# Nanobody substitutions against Hypoxic response protein 1

Target, Hypoxic response protein 1: MKVKDVMHKGTTCVEPSTSVREIAKRMREGDIGAIPVKADNRLVGIVTDRDITCRALADSGDLAKMTAKDVMTKDVVCCSPDDDIKVAIEAMEAKQIRRLPVTDSHKTMIGMLSLGDISHKVSKELSGEALRAVSGHHA

Starting nanobody, numbered sequentially along the chain: QLQLVESGGGLVQAGGSMRLSCAASGTEFAFYMGWHRQAPGKQRELVAKIAYSHPTYDDSVKGRFTISRDNTKNTVYLQMNSLKVEDTAVYYCAAQGLMSNLFDYWGQGTQVTVSS

The two are predicted to dock like this:
């Protein structure tokens, strides 16, 4: 089973200068917990609902001026649409992350793979592996 | 940024064995590491790649070559057994860094020559 068979296709991205408030609105309206950050048609980071909570709201600075660049996670592992789903699960476990951007051969972001996508579409054995990876993440 | 330093290579008789090593250094995480080879007059081709523990091999080397990785040292190895003259090539270490699913980082290459 390949990443492309499981992933959410398409991308909704923000720019590094996009305000935290606008990002939170997009998360709410799209019912999503993570939004990729793109500059010059390339992935430069990802903002999660946890990033906003822990980095924007906990900061004593001016929240109204905070942007994606200020709060985003920069250490982003990407996968190929042709990768085996087991490789993606291994990456999620090793990096203790729940989501992987999917990029094509031109470094264009074409989708997002989440543990939720895996759990929905794969067998109980593979869903058990994904649940173990999530249970290993500090939460 | 990643820098890849290869070691190993050289001359070996057909049927022999050789082990290549490649150490990655730098500030960037390497997701895939692997080996490509280029024979004279031919295009560079994937030999083997490995994520953390999941290897993938070209069909021409399955059962003869083994790729392995020490994630604490960020080092990848290629054990080449039952070598054939057709395995003669420059072998390149390669790595996939962050923000991309492409092999963007390359070593200088090491010559492997298999004599009959």
């Amino acid at each position: 089973m390949k990443v492309k068979d499981v992933m959410h296709k398409g991308t909704t991205c923000v720019e590094p200068s996009t305000s935290v408030r606008e990002i939170a609105k997009r998360m709410r309206e799209g019912d999503i917990g993570a939004i990729p950050v793109k500059a010059d048609n390339r992935l430069v980071g990802i903002v999660t609902d946890r990033d906003i909570t822990c980095r924007a709201l906990a900061d004593s600075g001016d929240l109204a001026k905070m942007t994606a660049k200020d709060v985003m996670t920069k250490d982003v592992v990407c996968c190929s649409p042709d990768d085996d789903i087991k490789v993606a699960i291994e990456a999620m476990e090793a990096k203790q992350i729940r989501r992987l951007p999917v990029t094509d051969s031109h470094k264009t972001m074409i989708g997002m793979l989440s543990l939720g996508d895996i759990s929905h579409k794969v067998s109980k054995e593979l869903s058990g592996e994904a649940l173990r990876a999530v249970s290993g993440h500090h939460a | 940024q990643l820098q890849l330093v290869e070691s190993g290579g050289g001359l070996v008789q057909a049927g022999g064995s050789m082990r290549l090593s490649c150490a990655a250094s730098g500030t960037e995480f390497a997701f895939y590491m692997g080996w490509h080879r280029q024979a004279p007059g031919k295009q560079r081709e994937l030999v083997a790649k490995i994520a953390y523990s999941h290897p993938t091999y070209d069909d021409s080397v399955k059962g003869r070559f083994t790729i392995s990785r020490d994630n604490t040292k960020n080092t990848v190895y290629l054990q080449m057994n039952s070598l054939k003259v057709e395995d003669t090539a420059v072998y390149y270490c390669a790595a996939q860094g962050l923000m991309s699913n492409l092999f963007d980082y390359w070593g200088q290459g090491t010559q492997v020559t298999v004599s009959s």

All structures and binding outcomes here are computed predictions, not measurements.

## p.Ser100Gly + p.Asn101Phe + p.Asp104Glu

With these three CDR3 substitutions, predicted binding is far weaker than for the starting nanobody, our initial reference. In that reference, binder Ser100 rests against target Lys107, and binder Asp104 forms a salt bridge with the same lysine. Binder Asn101 sits against target Cys79 and Ser80 and hydrogen-bonds to the backbone and side chain of target Thr103.

A phenyl ring cannot replace an amide's hydrogen bonds. However, the candidate has no reliable pose, and any of the three changes could contribute.

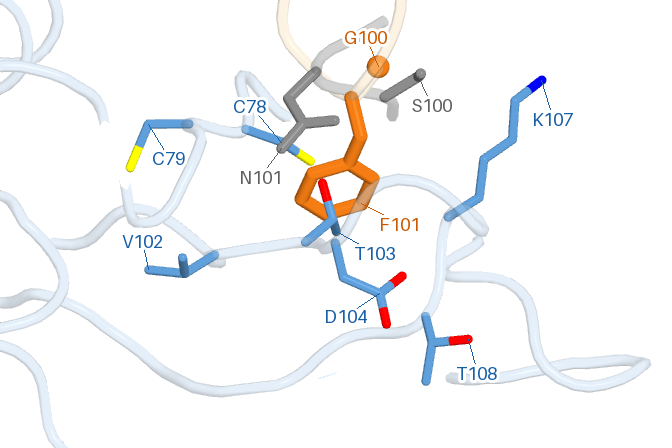
Binder p.Asn101Phe + p.Ser100Gly overlaid on the reference pose, with old side chains gray, new ones orange, and target residues including Cys79, Thr103 and Lys107 blue. These views use one predicted model apiece and draw its polar contacts as dashes; the discussion ignores those that don't recur across predictions.

## p.Asn101Tyr

On its own, p.Asn101Tyr is predicted to be strongly deleterious. The nanobody can no longer be placed with confidence, so changing this position alone is enough to upset the model. Asparagine's compact amide probably suits the target loop at Cys79 and Ser80 while reaching Thr103 on a nearby strand. Tyrosine can hydrogen-bond too, but its hydroxyl lies beyond a bulky ring.

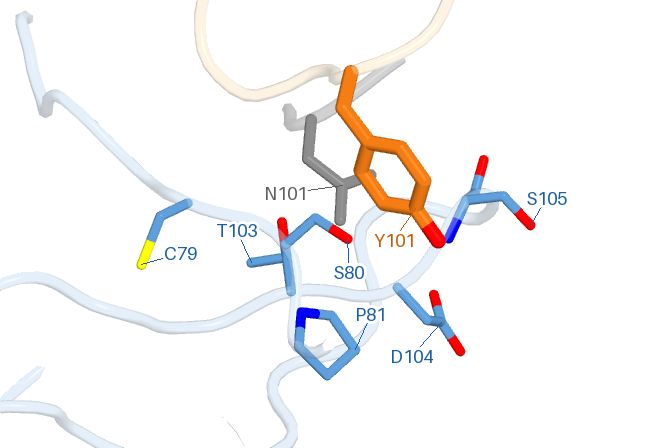
Binder p.Asn101Tyr beside target Cys79, Ser80 and Thr103.

## p.Phe31Arg + p.Ser53Leu

This pair scores far below the reference. Binder Phe31 in CDR1 normally covers a hydrophobic patch of target Val77, Val87 and Ala91, while Ser53 in CDR2 hydrogen-bonds to target Glu90 through both backbone and hydroxyl. Arginine would bring charge onto the nonpolar patch, and leucine would remove the hydroxyl. Either is a plausible cost, though no dependable complex emerges to show it.

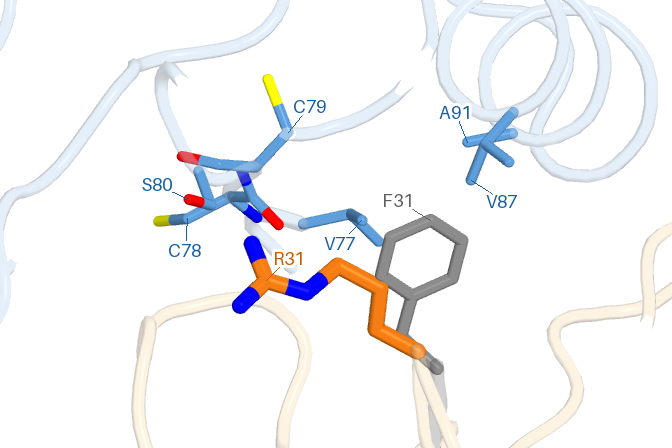
Binder p.Phe31Arg superimposed on the reference pose near target Val77, Val87 and Ala91.

## p.Tyr32Arg + p.Leu98Pro

The modelled interface improves with these two substitutions, and the candidate becomes the reference. Binder Tyr32 hydrogen-bonds to target Asp83 and touches Val87; arginine trades those interactions for a salt bridge with Asp83. In CDR3, Leu98 lies along target Asp75, Val76 and Val77, whereas proline only grazes the loop from Lys74 to Val76.

Charge pairing may outweigh the lost packing, or proline may helpfully stiffen CDR3. Since they arrive together, neither can take sole credit.

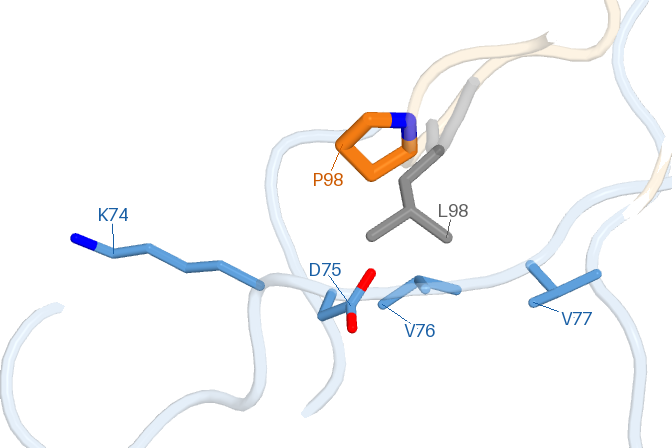
Binder p.Leu98Pro alongside the target loop from Lys74 to Val77.

## p.Phe31Pro + p.Ser53Ala + p.Asn101Asp

Together, these substitutions are expected to reduce affinity sharply. Without a trustworthy pose, the explanation rests on what they remove. Proline takes the aromatic ring away from target Val77, Val87 and Ala91, and alanine deletes the hydroxyl facing target Glu90. Aspartate preserves asparagine's size, but its charged side chain cannot donate a hydrogen bond, which may matter at target Thr103.

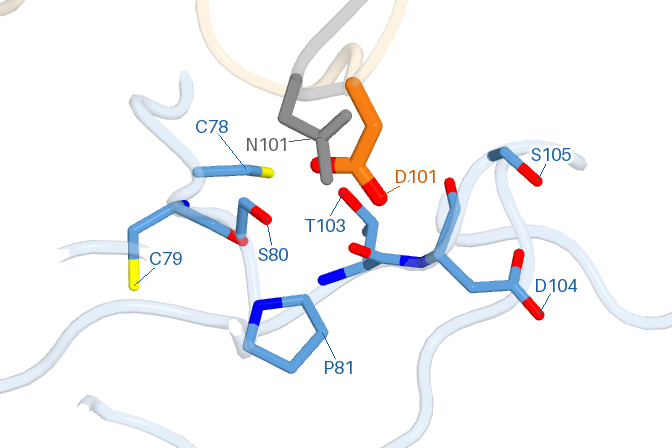
Binder p.Asn101Asp placed on the reference pose, with target Cys79, Ser80 and Thr103.

## p.Ser100Trp + p.Asn101Arg

Predicted binding is much weaker with this CDR3 pair. The reference uses small polar residues here, Ser100 against target Lys107 and Asn101 bonded to target Thr103. Tryptophan and arginine need considerably more room, and arginine adds positive charge near the lysine. Crowding is a reasonable guess, although the candidate's placement is too uncertain to confirm it.

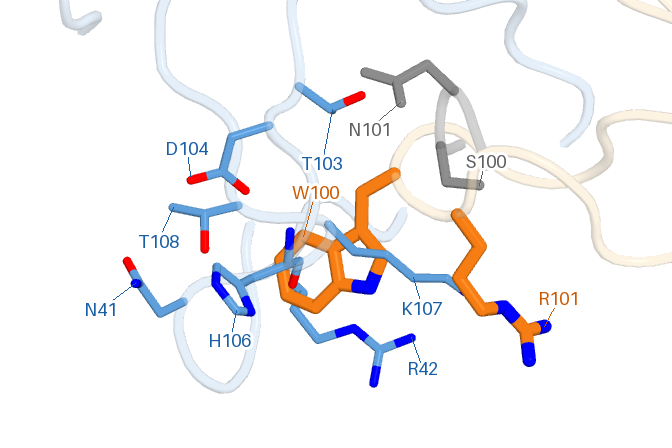
Binder p.Ser100Trp + p.Asn101Arg overlaid on the reference pose near target Arg42, Thr103 and Lys107.

## p.Arg32Lys + p.Ser100Thr + p.Asn101Tyr

The modelled interface deteriorates badly under this combination, leaving no convincing bound arrangement. Two changes are chemically mild: lysine keeps the positive charge that pairs with target Asp83, and threonine adds just a methyl group beside target Lys107. The leading suspect is p.Asn101Tyr, which is already strongly deleterious by itself in the starting design's model.

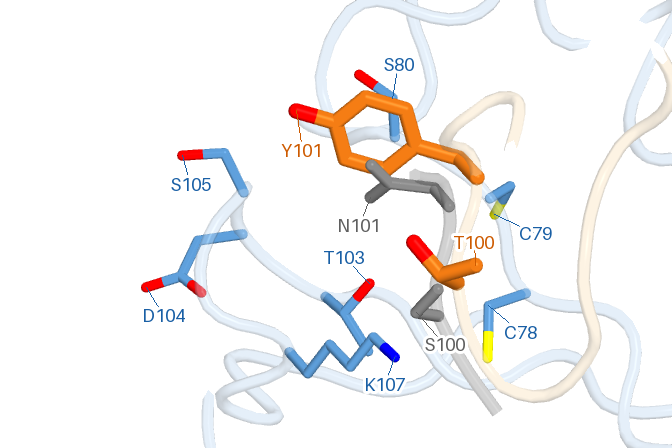
Binder p.Asn101Tyr + p.Ser100Thr with target Cys79, Thr103 and Lys107.

## p.His54Tyr

The substitution p.His54Tyr is predicted to be neutral, so the reference keeps histidine. Binder His54 in CDR2 leans on target Lys86, Val87 and Glu90 and hydrogen-bonds to the glutamate. Tyrosine instead contacts target Asp84 and Val87, without that bond. This suggests that the bond is dispensable, or that the new packing compensates for it.

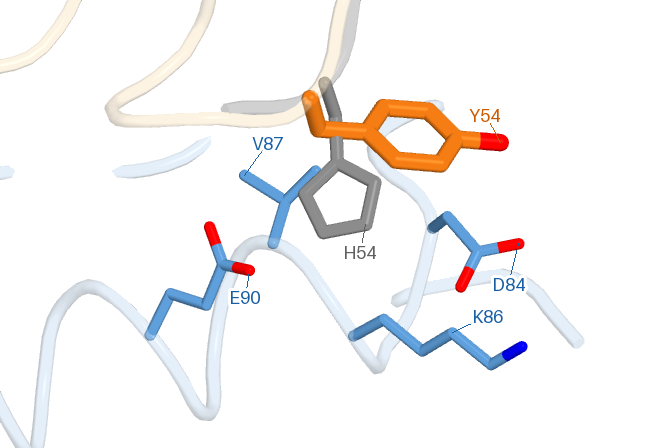
Binder p.His54Tyr among target Asp84, Lys86, Val87 and Glu90.

## p.Ser100Tyr + p.Asn101Arg

This double substitution scores far below the reference, and the model cannot settle on a binding position. Again an aromatic ring replaces the serine beside target Lys107, while a long cation replaces the amide at target Thr103. Using tyrosine in place of tryptophan offers no rescue, consistent with trouble from the shared arginine, from bulk at binder position 100, or both.

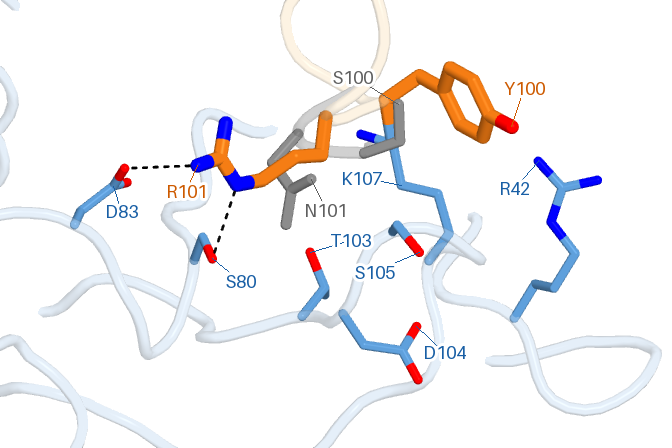
Binder p.Ser100Tyr + p.Asn101Arg near target Ser80, Thr103 and Lys107.

## p.His54Asn + p.Ser100Gln

A large loss of affinity is expected from this pair. Asparagine offers less surface than histidine to target Lys86, Val87 and Glu90, and glutamine lengthens the side chain beside target Lys107. Because binder position 54 tolerates losing its hydrogen bond in the tyrosine candidate, suspicion leans toward p.Ser100Gln. Neither change is isolated, however, and there is no reliable geometry to inspect.

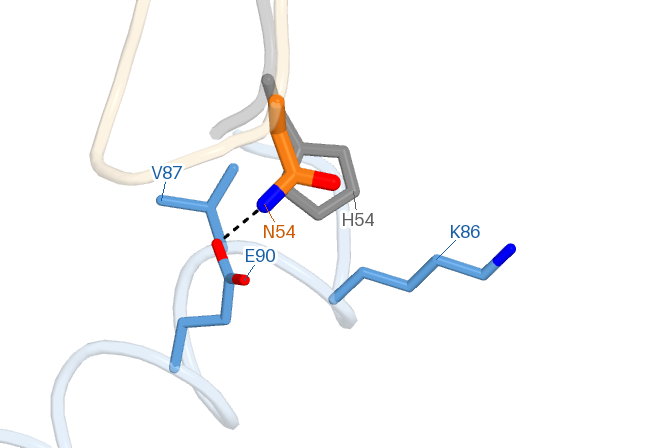
Binder p.His54Asn facing target Lys86, Val87 and Glu90.

## p.Met99Leu

Predicted binding is stronger with p.Met99Leu, which is carried into the reference. Both side chains nestle against target Leu43, Val44 and Val76, and the main-chain hydrogen bond between this CDR3 position and Val76 survives. Only methionine's contact with target Lys74 disappears.

No added contact explains the gain. Branched, less flexible leucine may fit this aliphatic surface better and give up less freedom on binding.

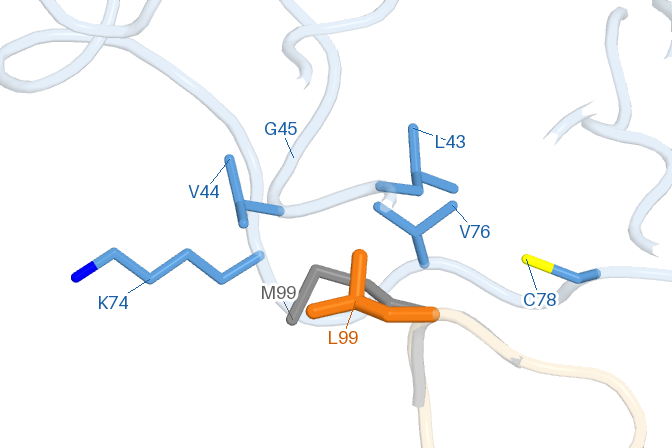
Binder p.Met99Leu against target Leu43, Val44, Lys74 and Val76.

## p.Ala30Val + p.Phe31Leu + p.His54Tyr

This trio is expected to enhance affinity, and all three substitutions join the reference. Binder Leu31 covers the same target Val77, Val87 and Ala91 as phenylalanine, so the patch does not appear to require a ring at this position. Binder Tyr54 now retains histidine's contacts, including the hydrogen bond to target Glu90. Binder position 30 makes no consistent contact before or after.

Nearby, binder Phe29 gains contact with target Ala91, while binder Ser53 loses its backbone bond to Glu90. A subtle repacking against the helix may be responsible, but it cannot be assigned to one substitution.

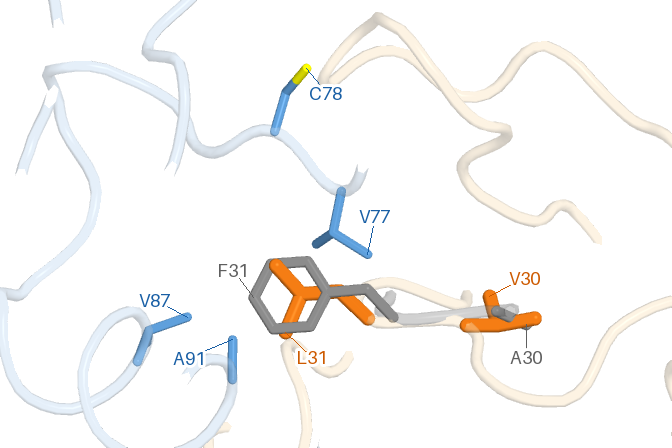
Binder p.Ala30Val + p.Phe31Leu with target Val77, Val87 and Ala91.

## p.Leu31Ala + p.Ser53Lys

These two changes are predicted to be highly deleterious. Alanine only brushes target Val77 and no longer reaches Val87 or Ala91, and binder Phe29 also loses Val77 and Ala91. Lysine lies against target Glu90 but forms neither serine's hydrogen bond nor a salt bridge, despite the opposite charges.

Binder Tyr52 picks up target Val87 and Ala91, apparently too little to offset the thinner CDR1 packing and the missing bond.

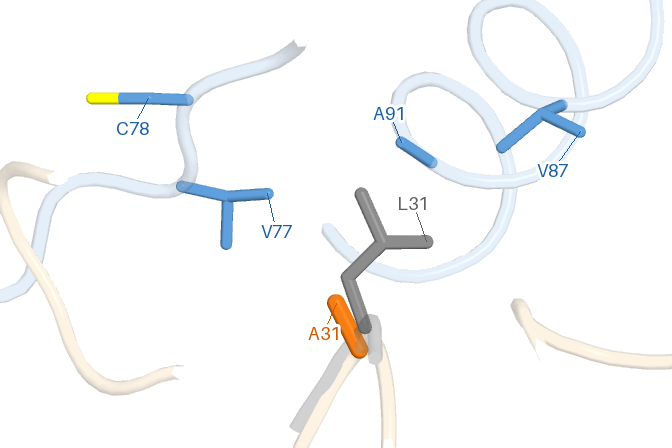
Binder p.Leu31Ala near target Val77, Val87 and Ala91.

## p.Tyr54Asp

With p.Tyr54Asp, the candidate scores about level with the reference, and tyrosine stays. Aspartate keeps contact with target Val87 but gives up Lys86 and Glu90, including the hydrogen bond. That such a different side chain costs so little suggests that binder position 54 contributes less than its contacts imply.

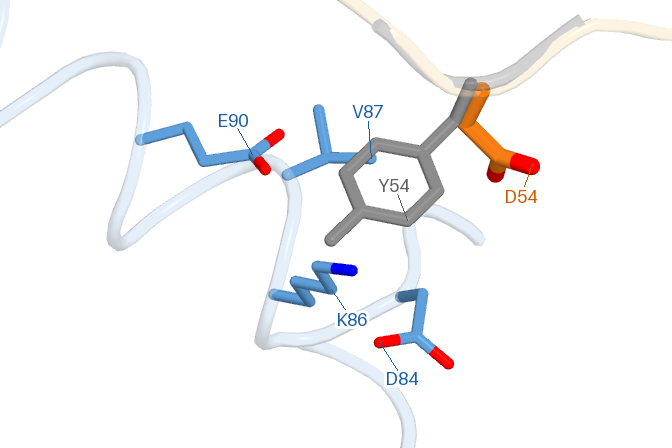
Binder p.Tyr54Asp beside target Asp84, Lys86, Val87 and Glu90.

## p.Thr27Val + p.Phe29Leu + p.Pro98Leu

Here the modelled interface deteriorates greatly. Binder Phe29 spans target Val77, Ala91, Ala94 and Lys95, whereas leucine merely skims the last two. Valine at binder position 27 loses threonine's faint contact with target Asp75. Restoring binder Leu98 adds target Val77 to the Asp75 contact that proline makes in the reference.

Losing the ring's broad coverage is the most visible cost, though removing proline's backbone constraint could also matter.

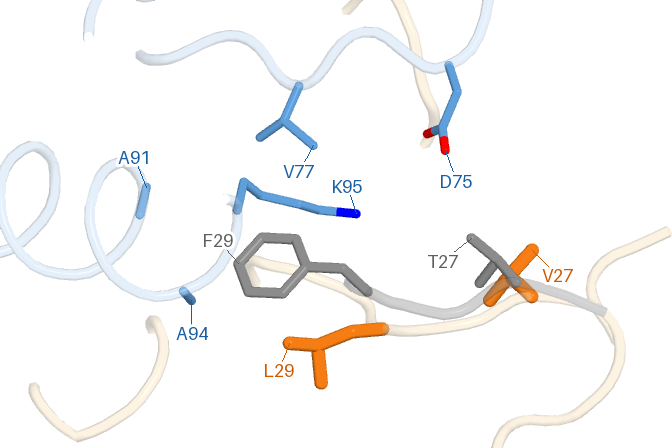
Binder p.Thr27Val + p.Phe29Leu with target Asp75, Val77, Ala94 and Lys95.

## p.Leu31Val + p.Tyr54Asp + p.Pro98Val

This combination makes predicted binding far weaker and yields no credible pose. Since p.Tyr54Asp alone is predicted to be neutral, the valines are likelier causes, though the changes may interact. At binder position 31, valine may be too short to bridge target Val77, Val87 and Ala91. At position 98, it may reshape CDR3 beside target Asp75.

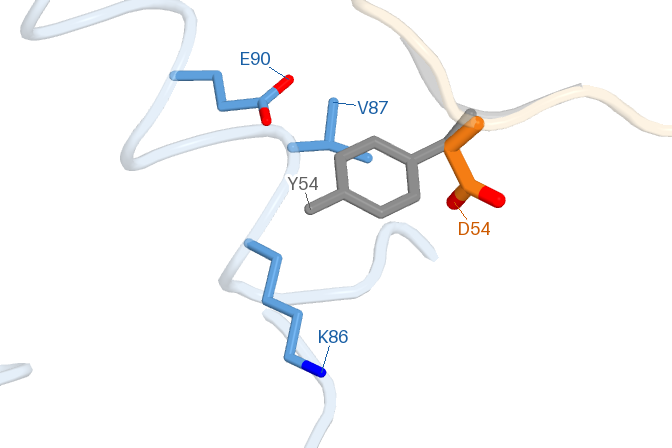
Binder p.Tyr54Asp mapped onto the reference pose by target Lys86, Val87 and Glu90.

## p.Tyr54His + p.Asn101Lys

The pair is expected to reduce affinity severely, and its bound orientation is unresolved. Histidine at binder position 54 is compatible with earlier references, which points toward the lysine. In the reference, binder Asn101 hydrogen-bonds to the backbone of target Cys79 as well as to Thr103. A long, charged side chain that can only donate hydrogen bonds is unlikely to reproduce that network.

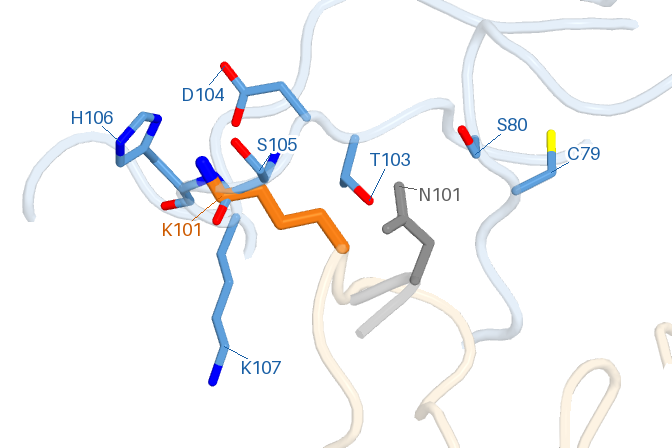
Binder p.Asn101Lys superimposed on the reference pose near target Cys79, Ser80 and Thr103.

## p.Phe29Tyr + p.Tyr52Pro + p.Tyr54Phe

Predicted binding is essentially unchanged by these substitutions, and they are not kept. Binder Tyr29 preserves the ring's contacts with target Val77, Ala91, Ala94 and Lys95. In CDR2, Pro52 keeps target Glu90 but loses Ala94, while Phe54 keeps target Lys86 and Val87 but loses Glu90. Binder Ser53 regains its backbone bond to Glu90, so small gains and losses may cancel.

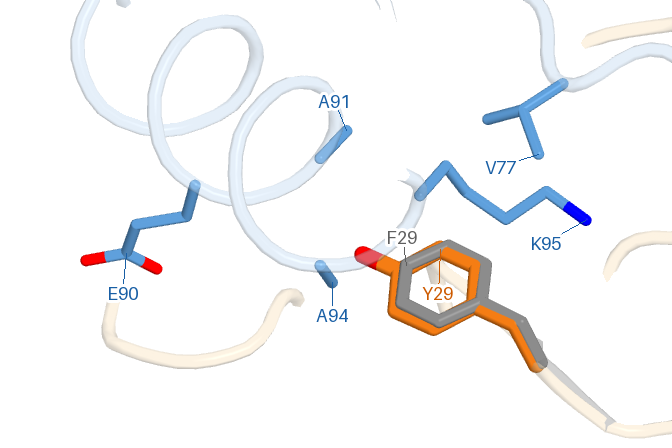
Binder p.Phe29Tyr against target Val77, Ala91, Ala94 and Lys95.

## The final design and what the predictions favor

The best design carries p.Ala30Val + p.Phe31Leu + p.Tyr32Arg + p.His54Tyr + p.Leu98Pro + p.Met99Leu. It scores far above the starting nanobody and has a confidently predicted interface.

Final sequence: QLQLVESGGGLVQAGGSMRLSCAASGTEFVLRMGWHRQAPGKQRELVAKIAYSYPTYDDSVKGRFTISRDNTKNTVYLQMNSLKVEDTAVYYCAAQGPLSNLFDYWGQGTQVTVSS

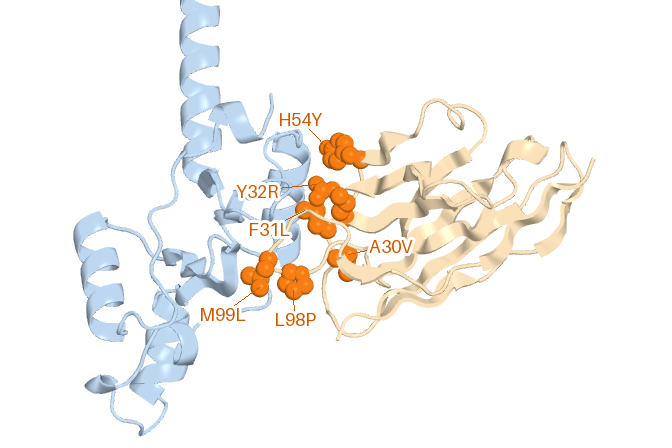
The final complex, with the target pale blue, the binder pale orange, and side chains that differ from the start as orange spheres.

In CDR1, the predictions favor substantial hydrophobic coverage of target Val77, Val87 and Ala91: an aromatic ring at binder position 29, and leucine or phenylalanine at 31. Candidates with smaller residues at either site, or a charge at 31, fare poorly, although all carry other changes. Binder Arg32 pairs with target Asp83 and is favored in combination with Pro98.

In CDR3, the clearest preferences are leucine at 99, against target Leu43, Val44 and Val76, and asparagine at 101, bonded to target Cys79 and Thr103. Every candidate replacing that asparagine with an aromatic or charged residue scores far lower. Keeping binder Ser100 and Asp104 beside target Lys107 is prudent, though neither is tested alone. Binder Gln96, bonded to the backbone of target Cys78, and binder Leu102, against target Ser105 and Lys107, are never varied.

In CDR2, the better-scoring designs retain Ser53 and its hydrogen bond to target Glu90, while binder position 54 accepts histidine, tyrosine or aspartate with little predicted difference. Overall, the models favor refining the hydrophobic fit while keeping bulk and new charge away from binder Ser53, Ser100 and Asn101.